# RNA methyltransferase (Bacteroidota): minibinder mutation log

Target, RNA methyltransferase from Bacteroidota: MAYDETLAKRVRAALAPVKAVEEKKMFGGLAFMVRGKMCINISDDRLMCRFDPALEKQIAAKTGYQPMIMRGRVLKGYCLVDAGGYQKQKGFDFWIKLVLDFNARL

Starting binder: QKIKSEKEALNLALDLFAKNIKKYLKKHGKKISEKELMEIIEKTIKELDEKTQGKYSKEILDEVRDFLKDMFGGDYDKILQ

In silico complex, binder last:
Amino acid sequence: MAYDETLAKRVRAALAPVKAVEEKKMFGGLAFMVRGKMCINISDDRLMCRFDPALEKQIAAKTGYQPMIMRGRVLKGYCLVDAGGYQKQKGFDFWIKLVLDFNARL
Amino acid sequence: QKIKSEKEALNLALDLFAKNIKKYLKKHGKKISEKELMEIIEKTIKELDEKTQGKYSKEILDEVRDFLKDMFGGDYDKILQ
């Protein structure tokens, strides 16, 4: 498996009250689609979060943030989050709220 | 081995997609409609297939196409900016 199943169980539980959630396996990871839009993914032991690009500078200062790089540039509105950012429940809850707030506006 | 090939295809596709998005924005401004996004994705997949001389199966190209649609669907007007 190319994604942490314990982390997947945590995300699944956090999204349980959310309507229209589908899971898609892709490229060895696990994507959580909400209303047909990619919301949050798991790749190995990291979250991939989709969020409001206008928040990039603020989010870049958060513990566990890692930039998602494409063609040598930061892909704004997408980031990776390592265990330091999600291991404690408070951090995990922050990232879950962040991705759901953005998904609601799509 | 299949997962490595799929990830390679995705990385190449993301590079081509970023180029095509930047070219589109330079020509047409900041915002891309959903229809325009799908057209750019299809162009990107066609370019990937052509530039790699059919190295990747239809299944892999379809997975890459679906990923791009899923990843960038919705509000993406600030991608790569």

Every structure and binding effect described on this page was computed, not measured at the bench.

## 1. S5L

The first mutant changed S5, on helix 1 of the binder. This small polar residue had no steady contact with the target. The mutation was predicted to be neutral, so the starting design remained the running best. L5 found no steady partner either. The backbone H-bond from the binder's M71 to the target's R50 disappeared in the new model. A greasy side chain probably adds little where it has no target surface to cover.

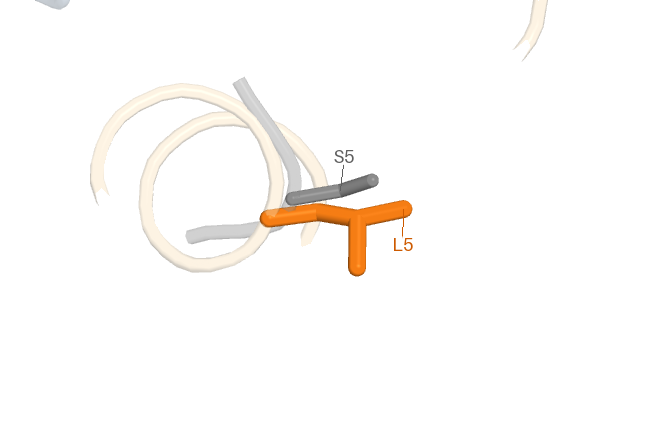
Close-up of S5L, with the old side chain in gray and the new one in orange; no target residue (blue) is close enough to be drawn. These views use one predicted model apiece and draw its polar contacts as dashes; only those that persist from model to model count as bonds in the text.

## 2. L80E

L80, on helix 4 of the binder, lay against M70 and L75 of the target. Replacing it with glutamate left computed binding about where it was, and the mutation was not carried forward. E80 lost both hydrophobic partners and came only loosely near V74 and K76. Elsewhere, the side chain of the binder's E63 gained an H-bond to the backbone of F27, while A18 lost its contact with R71. The loss of greasy contact may have been offset by an acidic group facing a basic stretch of the target.

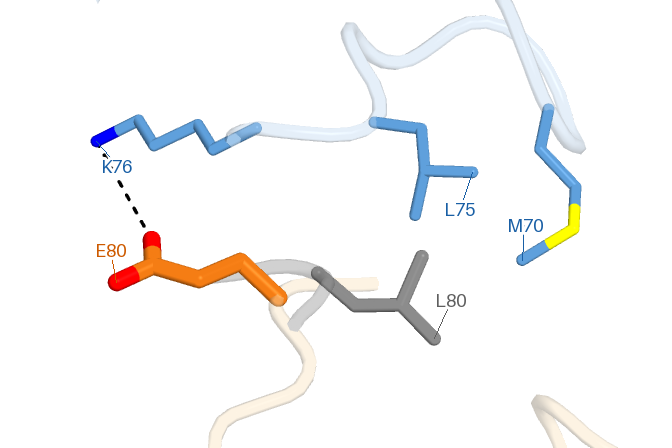
Close-up of L80E with target residues M70, L75 and K76.

## 3. Q81E

Q81, the binder's last residue, sat in a loop with a loose contact to the target's K76. The mutation gave this end of the chain a negative charge. It was predicted to be neutral, and the running best did not change. E81 hovered near R73 instead, without a firm contact. E63 again gained its H-bond to the backbone of F27, but D15 lost R71 and M71 lost M38. The added charge suits a basic neighborhood, yet it probably counted for little without a close partner.

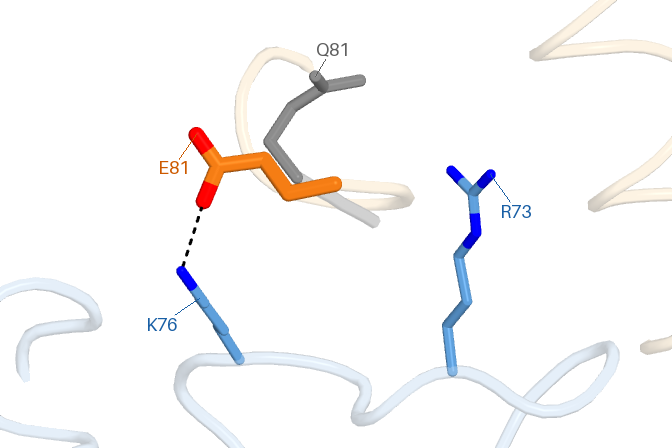
Close-up of Q81E with target residues R73 and K76.

## 4. D15Y

On helix 1, the binder's D15 rested against R71 of the target. The mutation exchanged a small acid for a large aromatic residue. Computed binding barely moved, so D15 stayed in the running best. Y15 kept the contact with R71, but K7 lost F27, and L80 lost both M70 and L75. An aromatic ring can lie against arginine much as an acid can attract it, which may be why the swap was tolerated.

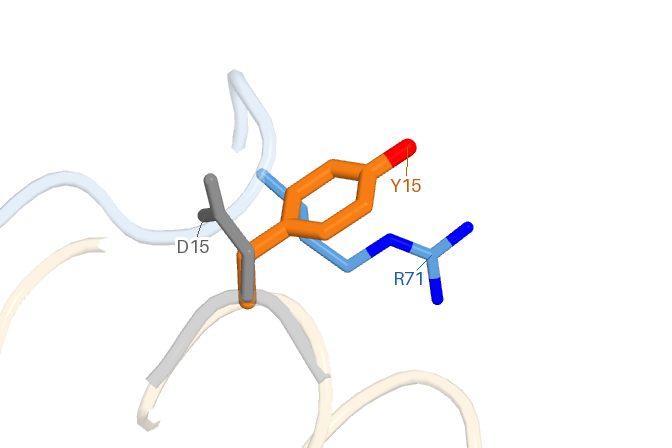
Close-up of D15Y with target residue R71.

## 5. D15E

The same position was then given glutamate, which keeps the negative charge on a longer side chain. This mutation, too, was predicted to be neutral, and the starting design was kept. E15 had only a loose contact with R71, and K7 again lost F27. The extra length evidently brought no closer pairing with the arginine in this model.

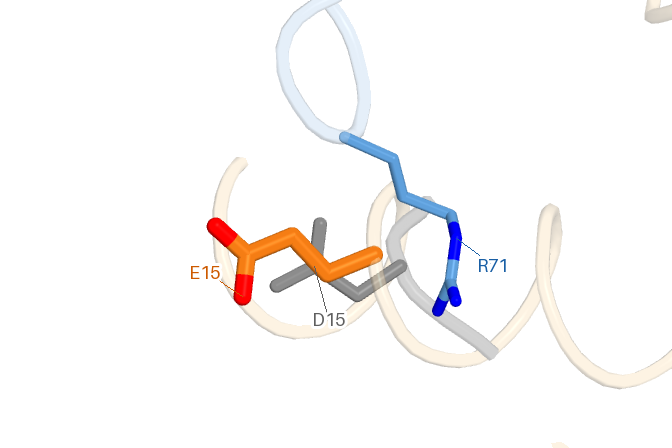
Close-up of D15E with target residue R71.

## 6. F67I

F67, on helix 3 of the binder, nestled among the target's M26, F27 and M38. The mutation replaced its ring with a smaller, branched aliphatic side chain. Computed binding went down sharply, and the mutant was dropped. The model no longer settled on a dependable placement for the binder, so no new contacts can be read from it. The likely reason is that isoleucine lacks the flat aromatic surface that filled this hydrophobic site.

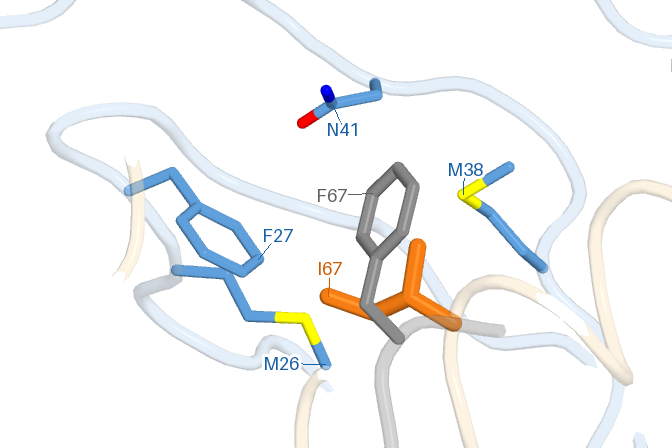
Close-up of F67I with target residues M26, F27, M38 and N41.

## 7. F67Y

Tyrosine at the same position keeps the ring and adds a hydroxyl. Against the contacts F67 had made with M26, F27 and M38, this mutation was predicted to be neutral, and F67 was retained. Y67 still covered M26 and F27 but lost M38, and M71 lost its backbone H-bond to R50. Keeping the aromatic ring probably preserved most of what the site needed.

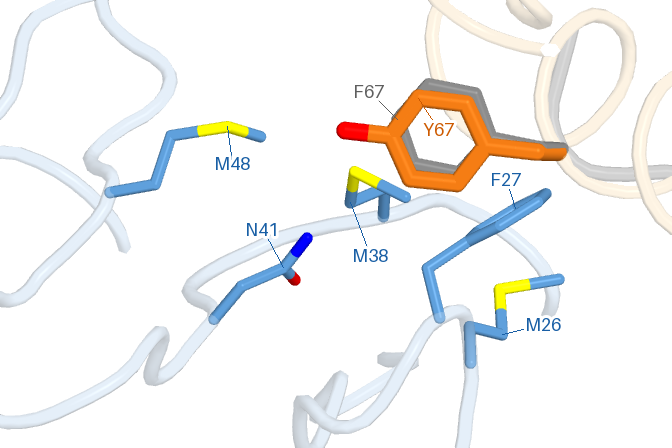
Close-up of F67Y (trial 7) with target residues M26, F27, M38, N41 and M48.

## 8. A18E

A18, on helix 1 of the binder, was a small residue touching M70 and R71 of the target. The mutation put a longer, acidic side chain there. Computed binding held level, so the running best was still the starting design. E18 kept M70 and formed a salt bridge with R73. I79 gained L75 and Y78 of the target, but K7 lost F27, M71 lost M38 and F72 lost L75. The new charge pair may simply have been balanced by those losses.

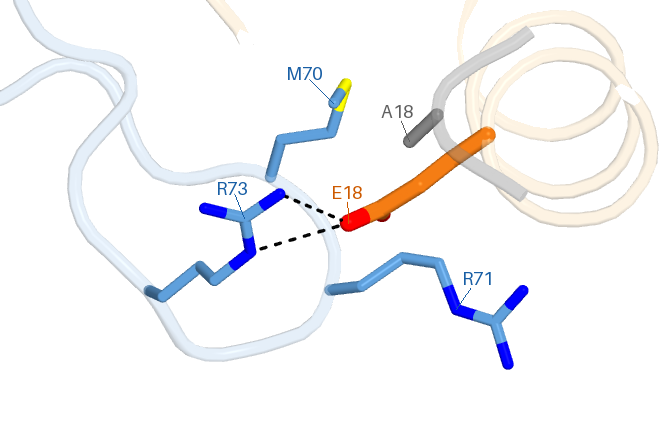
Close-up of A18E with target residues M70, R71 and R73.

## 9. A18F

Here the same alanine, with its contacts to M70 and R71, became a large aromatic residue. Computed binding went up by a wide margin, and A18F became the new running best. F18 lay against R73. Nearby on helix 1, N11 and L14 gained contact with R71, and D15 formed a salt bridge with it. M71 lost M38 and its backbone H-bond to R50. The probable benefit is size and aromaticity: a broad ring can cover the long side chain of an arginine, which alanine is too short to do.

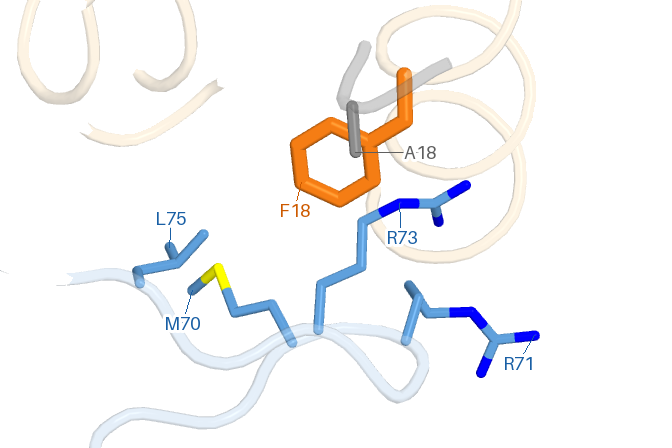
Close-up of A18F with target residues M70, R71, R73 and L75.

## 10. K78A

In the A18F design, the binder's K78, on helix 4, touched the target's Y78 and sat near R50, a residue of like charge. The mutation cut the side chain back to a methyl group. It was predicted to be neutral, and K78 remained. A78 had only a faint contact with the target's K76. The side chain of the binder's Y76 picked up an H-bond to the backbone of that lysine and a contact with the target's Y78. Losing a contact while also relieving charge repulsion could explain the even result.

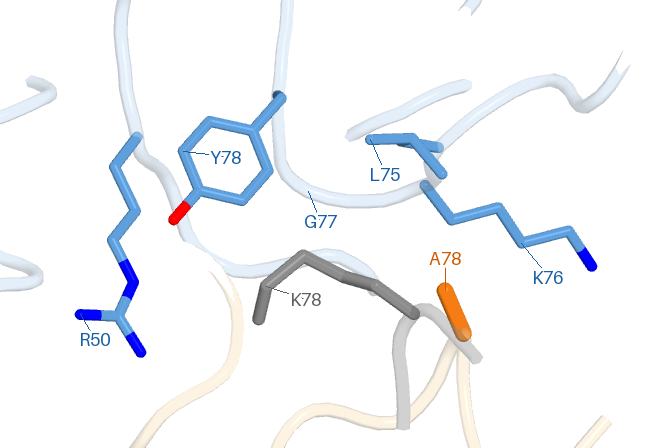
Close-up of K78A (trial 10) with target residues R50, L75, K76, G77 and Y78.

## 11. M71Y

M71, on helix 3 of the binder, touched M70 and Y78 of the target, and its backbone H-bonded to Y78. The mutation introduced a bulkier, partly polar aromatic residue. Computed binding fell steeply, and the running best kept M71. Yet Y71 touched more of the target: M38, M48, M68, M70 and Y78, plus an H-bond to N41. The backbone H-bond survived. The contact list alone therefore does not explain the drop; a rigid ring may be a poor substitute for flexible methionine in this crowded site.

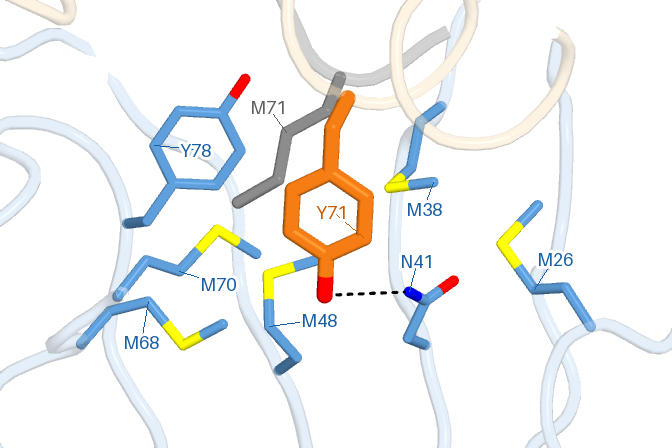
Close-up of M71Y with target residues M26, M38, N41, M48, M68, M70 and Y78.

## 12. F67Y in the A18F design

F67 was tested again, now that it touched M26, F27 and M70 of the target. This time the tyrosine mutation was predicted to be deleterious, and it was not adopted. Y67 kept all three contacts, and M71 gained M38, but K7 and V64 both lost F27. The added hydroxyl may have been less welcome in this hydrophobic setting, though the direct contacts at position 67 show no clear fault.

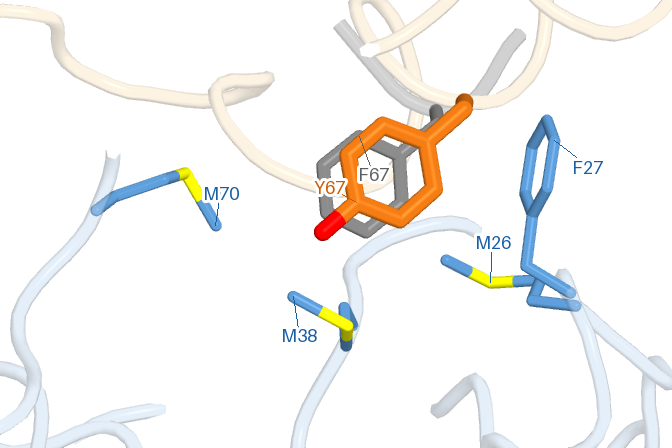
Close-up of F67Y (trial 12) with target residues M26, F27, M38 and M70.

## 13. M71F

Phenylalanine was tried where M71 touched M70 and Y78, giving the ring without tyrosine's hydroxyl. Computed binding went down, though less severely than with tyrosine, and M71 stayed. F71 reached M38, M48, M70, L75 and Y78 and retained the backbone H-bond to Y78. Again, more contacts did not bring a better prediction. The shared feature of the two failed mutants is a rigid ring, which may fit less easily than methionine.

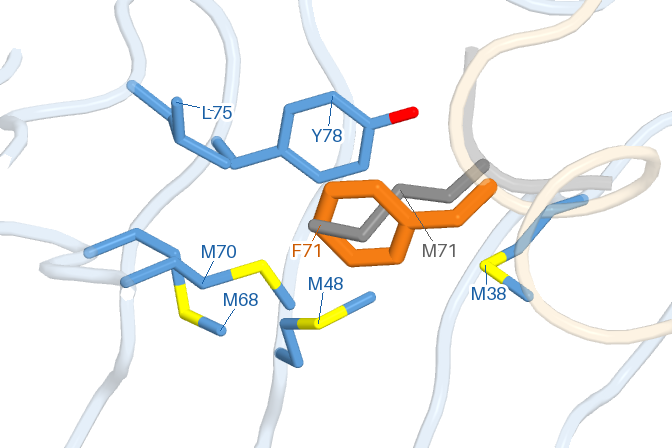
Close-up of M71F with target residues M38, M48, M68, M70, L75 and Y78.

## 14. L14F

L14, on helix 1 of the binder, touched M70 and R71 of the target. The mutation enlarged this hydrophobic side chain. It was predicted to be deleterious, leaving the A18F design in front. F14 held M70 but lost R71. Around it, F67 and M71 lost M70, and F72 lost L75. The larger ring probably disturbed the packing of its neighbors.

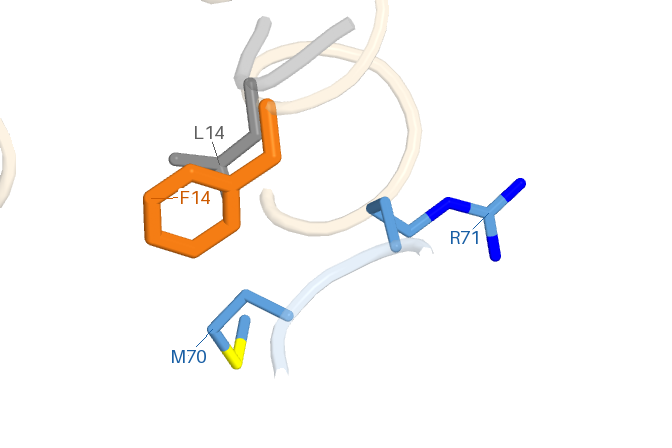
Close-up of L14F with target residues M70 and R71.

## 15. D75S

D75 sat in the binder loop before helix 4, loosely near R50, P53 and F102 of the target. The mutation replaced the acid with a small, neutral residue. Computed binding went up, and D75S joined A18F in the new running best. S75 made only a loose contact with R50. Nothing in the contacts explains the gain, particularly as an acid near arginine would normally look favorable.

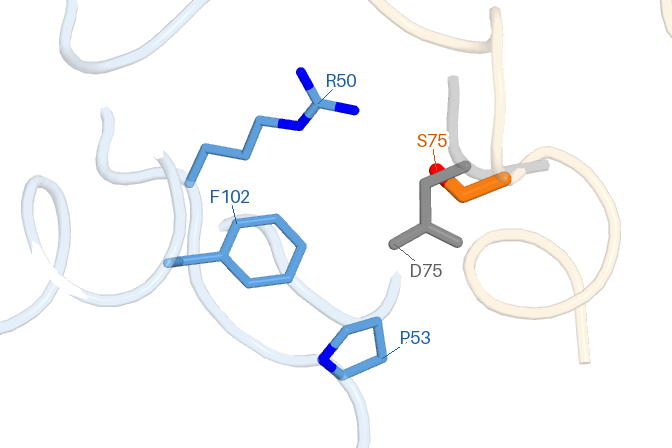
Close-up of D75S with target residues R50, P53 and F102.

## 16. K78A in the A18F/D75S design

The binder's K78 now lay against P53 of the target. Trimming it to alanine lowered computed binding, so the lysine was kept. A78 had only a slight contact with K76. F18 gained L75, but I3 lost G28, F67 lost M38 and I79 lost L75. Alanine was probably too short to replace the lysine's contact with P53.

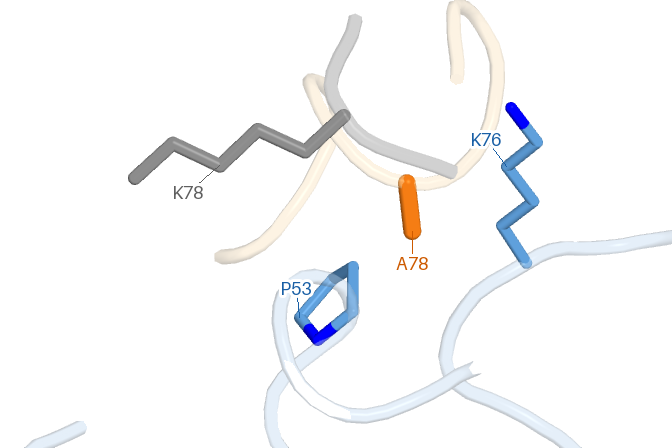
Close-up of K78A (trial 16) with target residues P53 and K76.

## 17. D70Y

On helix 3, the binder's D70 formed a salt bridge with K24 of the target and touched M33. The mutation exchanged its charge for an aromatic ring. It was predicted to be strongly deleterious and was rejected. Y70 covered M26, M33 and G36, but the salt bridge was gone. I3 also lost G28, and I79 lost L75. Added hydrophobic contact apparently did not make up for the missing negative charge opposite K24.

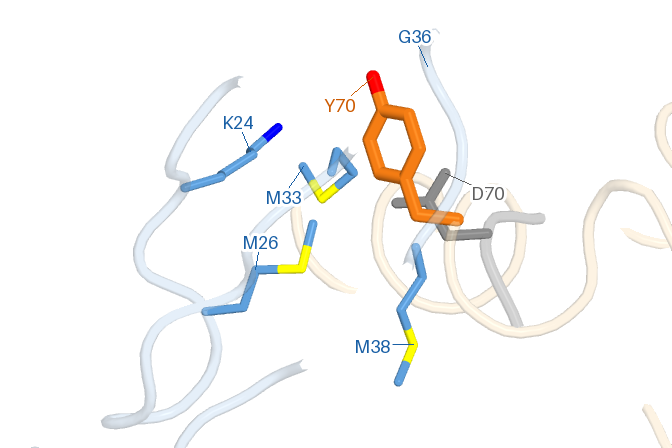
Close-up of D70Y with target residues K24, M26, M33, G36 and M38.

## 18. S75P

S75, in its loop, had only a loose contact with R50. The mutation brought in proline, which restricts the backbone. Computed binding went down, and serine was retained. P75 packed against L106, and F18 gained M70 and L75, while F67 lost M38. Those gains do not account for the decline; proline's rigidity may have suited the loop poorly.

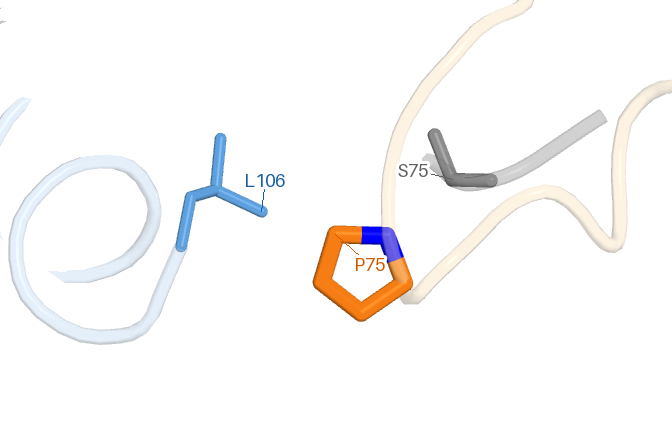
Close-up of S75P with target residue L106, the old binder laid onto the new pose.

## 19. L10I

L10, on helix 1 of the binder, rested against F27 of the target. The mutation kept the side chain hydrophobic and equal in size but changed its branching. Computed binding dropped heavily, and L10 was kept. I10 still touched F27, but K7 lost that residue, I3 lost G28 and F18 lost R71. The altered shape may have upset how helix 1 sat against the target.

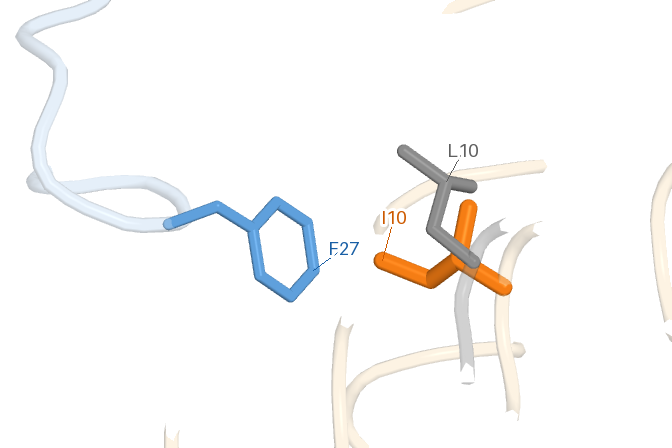
Close-up of L10I with target residue F27.

## Final design

The overall best was the starting binder with A18F and D75S, predicted to bind far better than the start.

Final binder: QKIKSEKEALNLALDLFFKNIKKYLKKHGKKISEKELMEIIEKTIKELDEKTQGKYSKEILDEVRDFLKDMFGGSYDKILQ

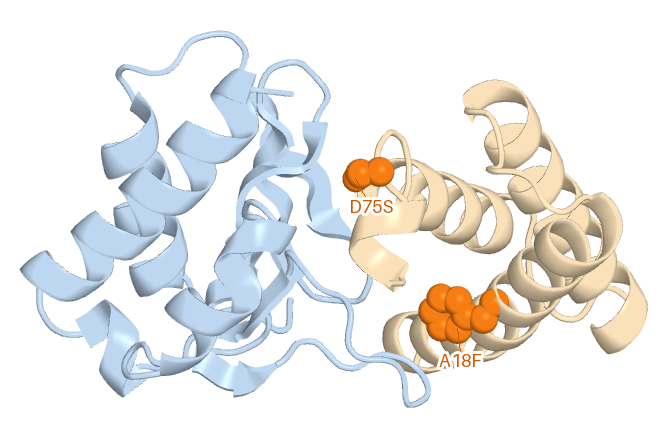
The whole final complex, with the target in pale blue, the binder in pale orange and the side chains that differ from the start as orange spheres.

## What this target wants from a binder

The predictions favor a hydrophobic core on helices 1 and 3 of the binder. Position 67 needs an aromatic side chain over M26 and F27. Phenylalanine is the safer choice, since tyrosine was neutral in one design and worse in another, and isoleucine failed badly. Leucine is favored at 10, beside F27, and at 14, beside M70 and R71. Position 71 favors methionine: both aromatic replacements touched more of the target yet scored worse in the predictions.

Charge matters at the edges. An acid at 70 suits K24, and tyrosine there was a poor trade. Position 18 faces the R71 and R73 region, where a large aromatic residue was much better than alanine, while glutamate brought no gain despite a salt bridge. D15 can pair with R71, but tyrosine and glutamate were both tolerated there in the starting design; neither was retested alongside F18.

At 75, serine is favored over aspartate and proline, for reasons the contacts leave open. Lysine at 78 is worth keeping, although its loss was neutral before D75S and harmful after it. Positions 5, 80 and 81 offered little leverage in the single changes tried.

The main things to avoid are losing the ring at 67, losing the acid at 70, and reshaping well-seated hydrophobic residues merely to gain contacts. A mutation's effect can also shift with its background, so a neutral result is best rechecked after the design changes.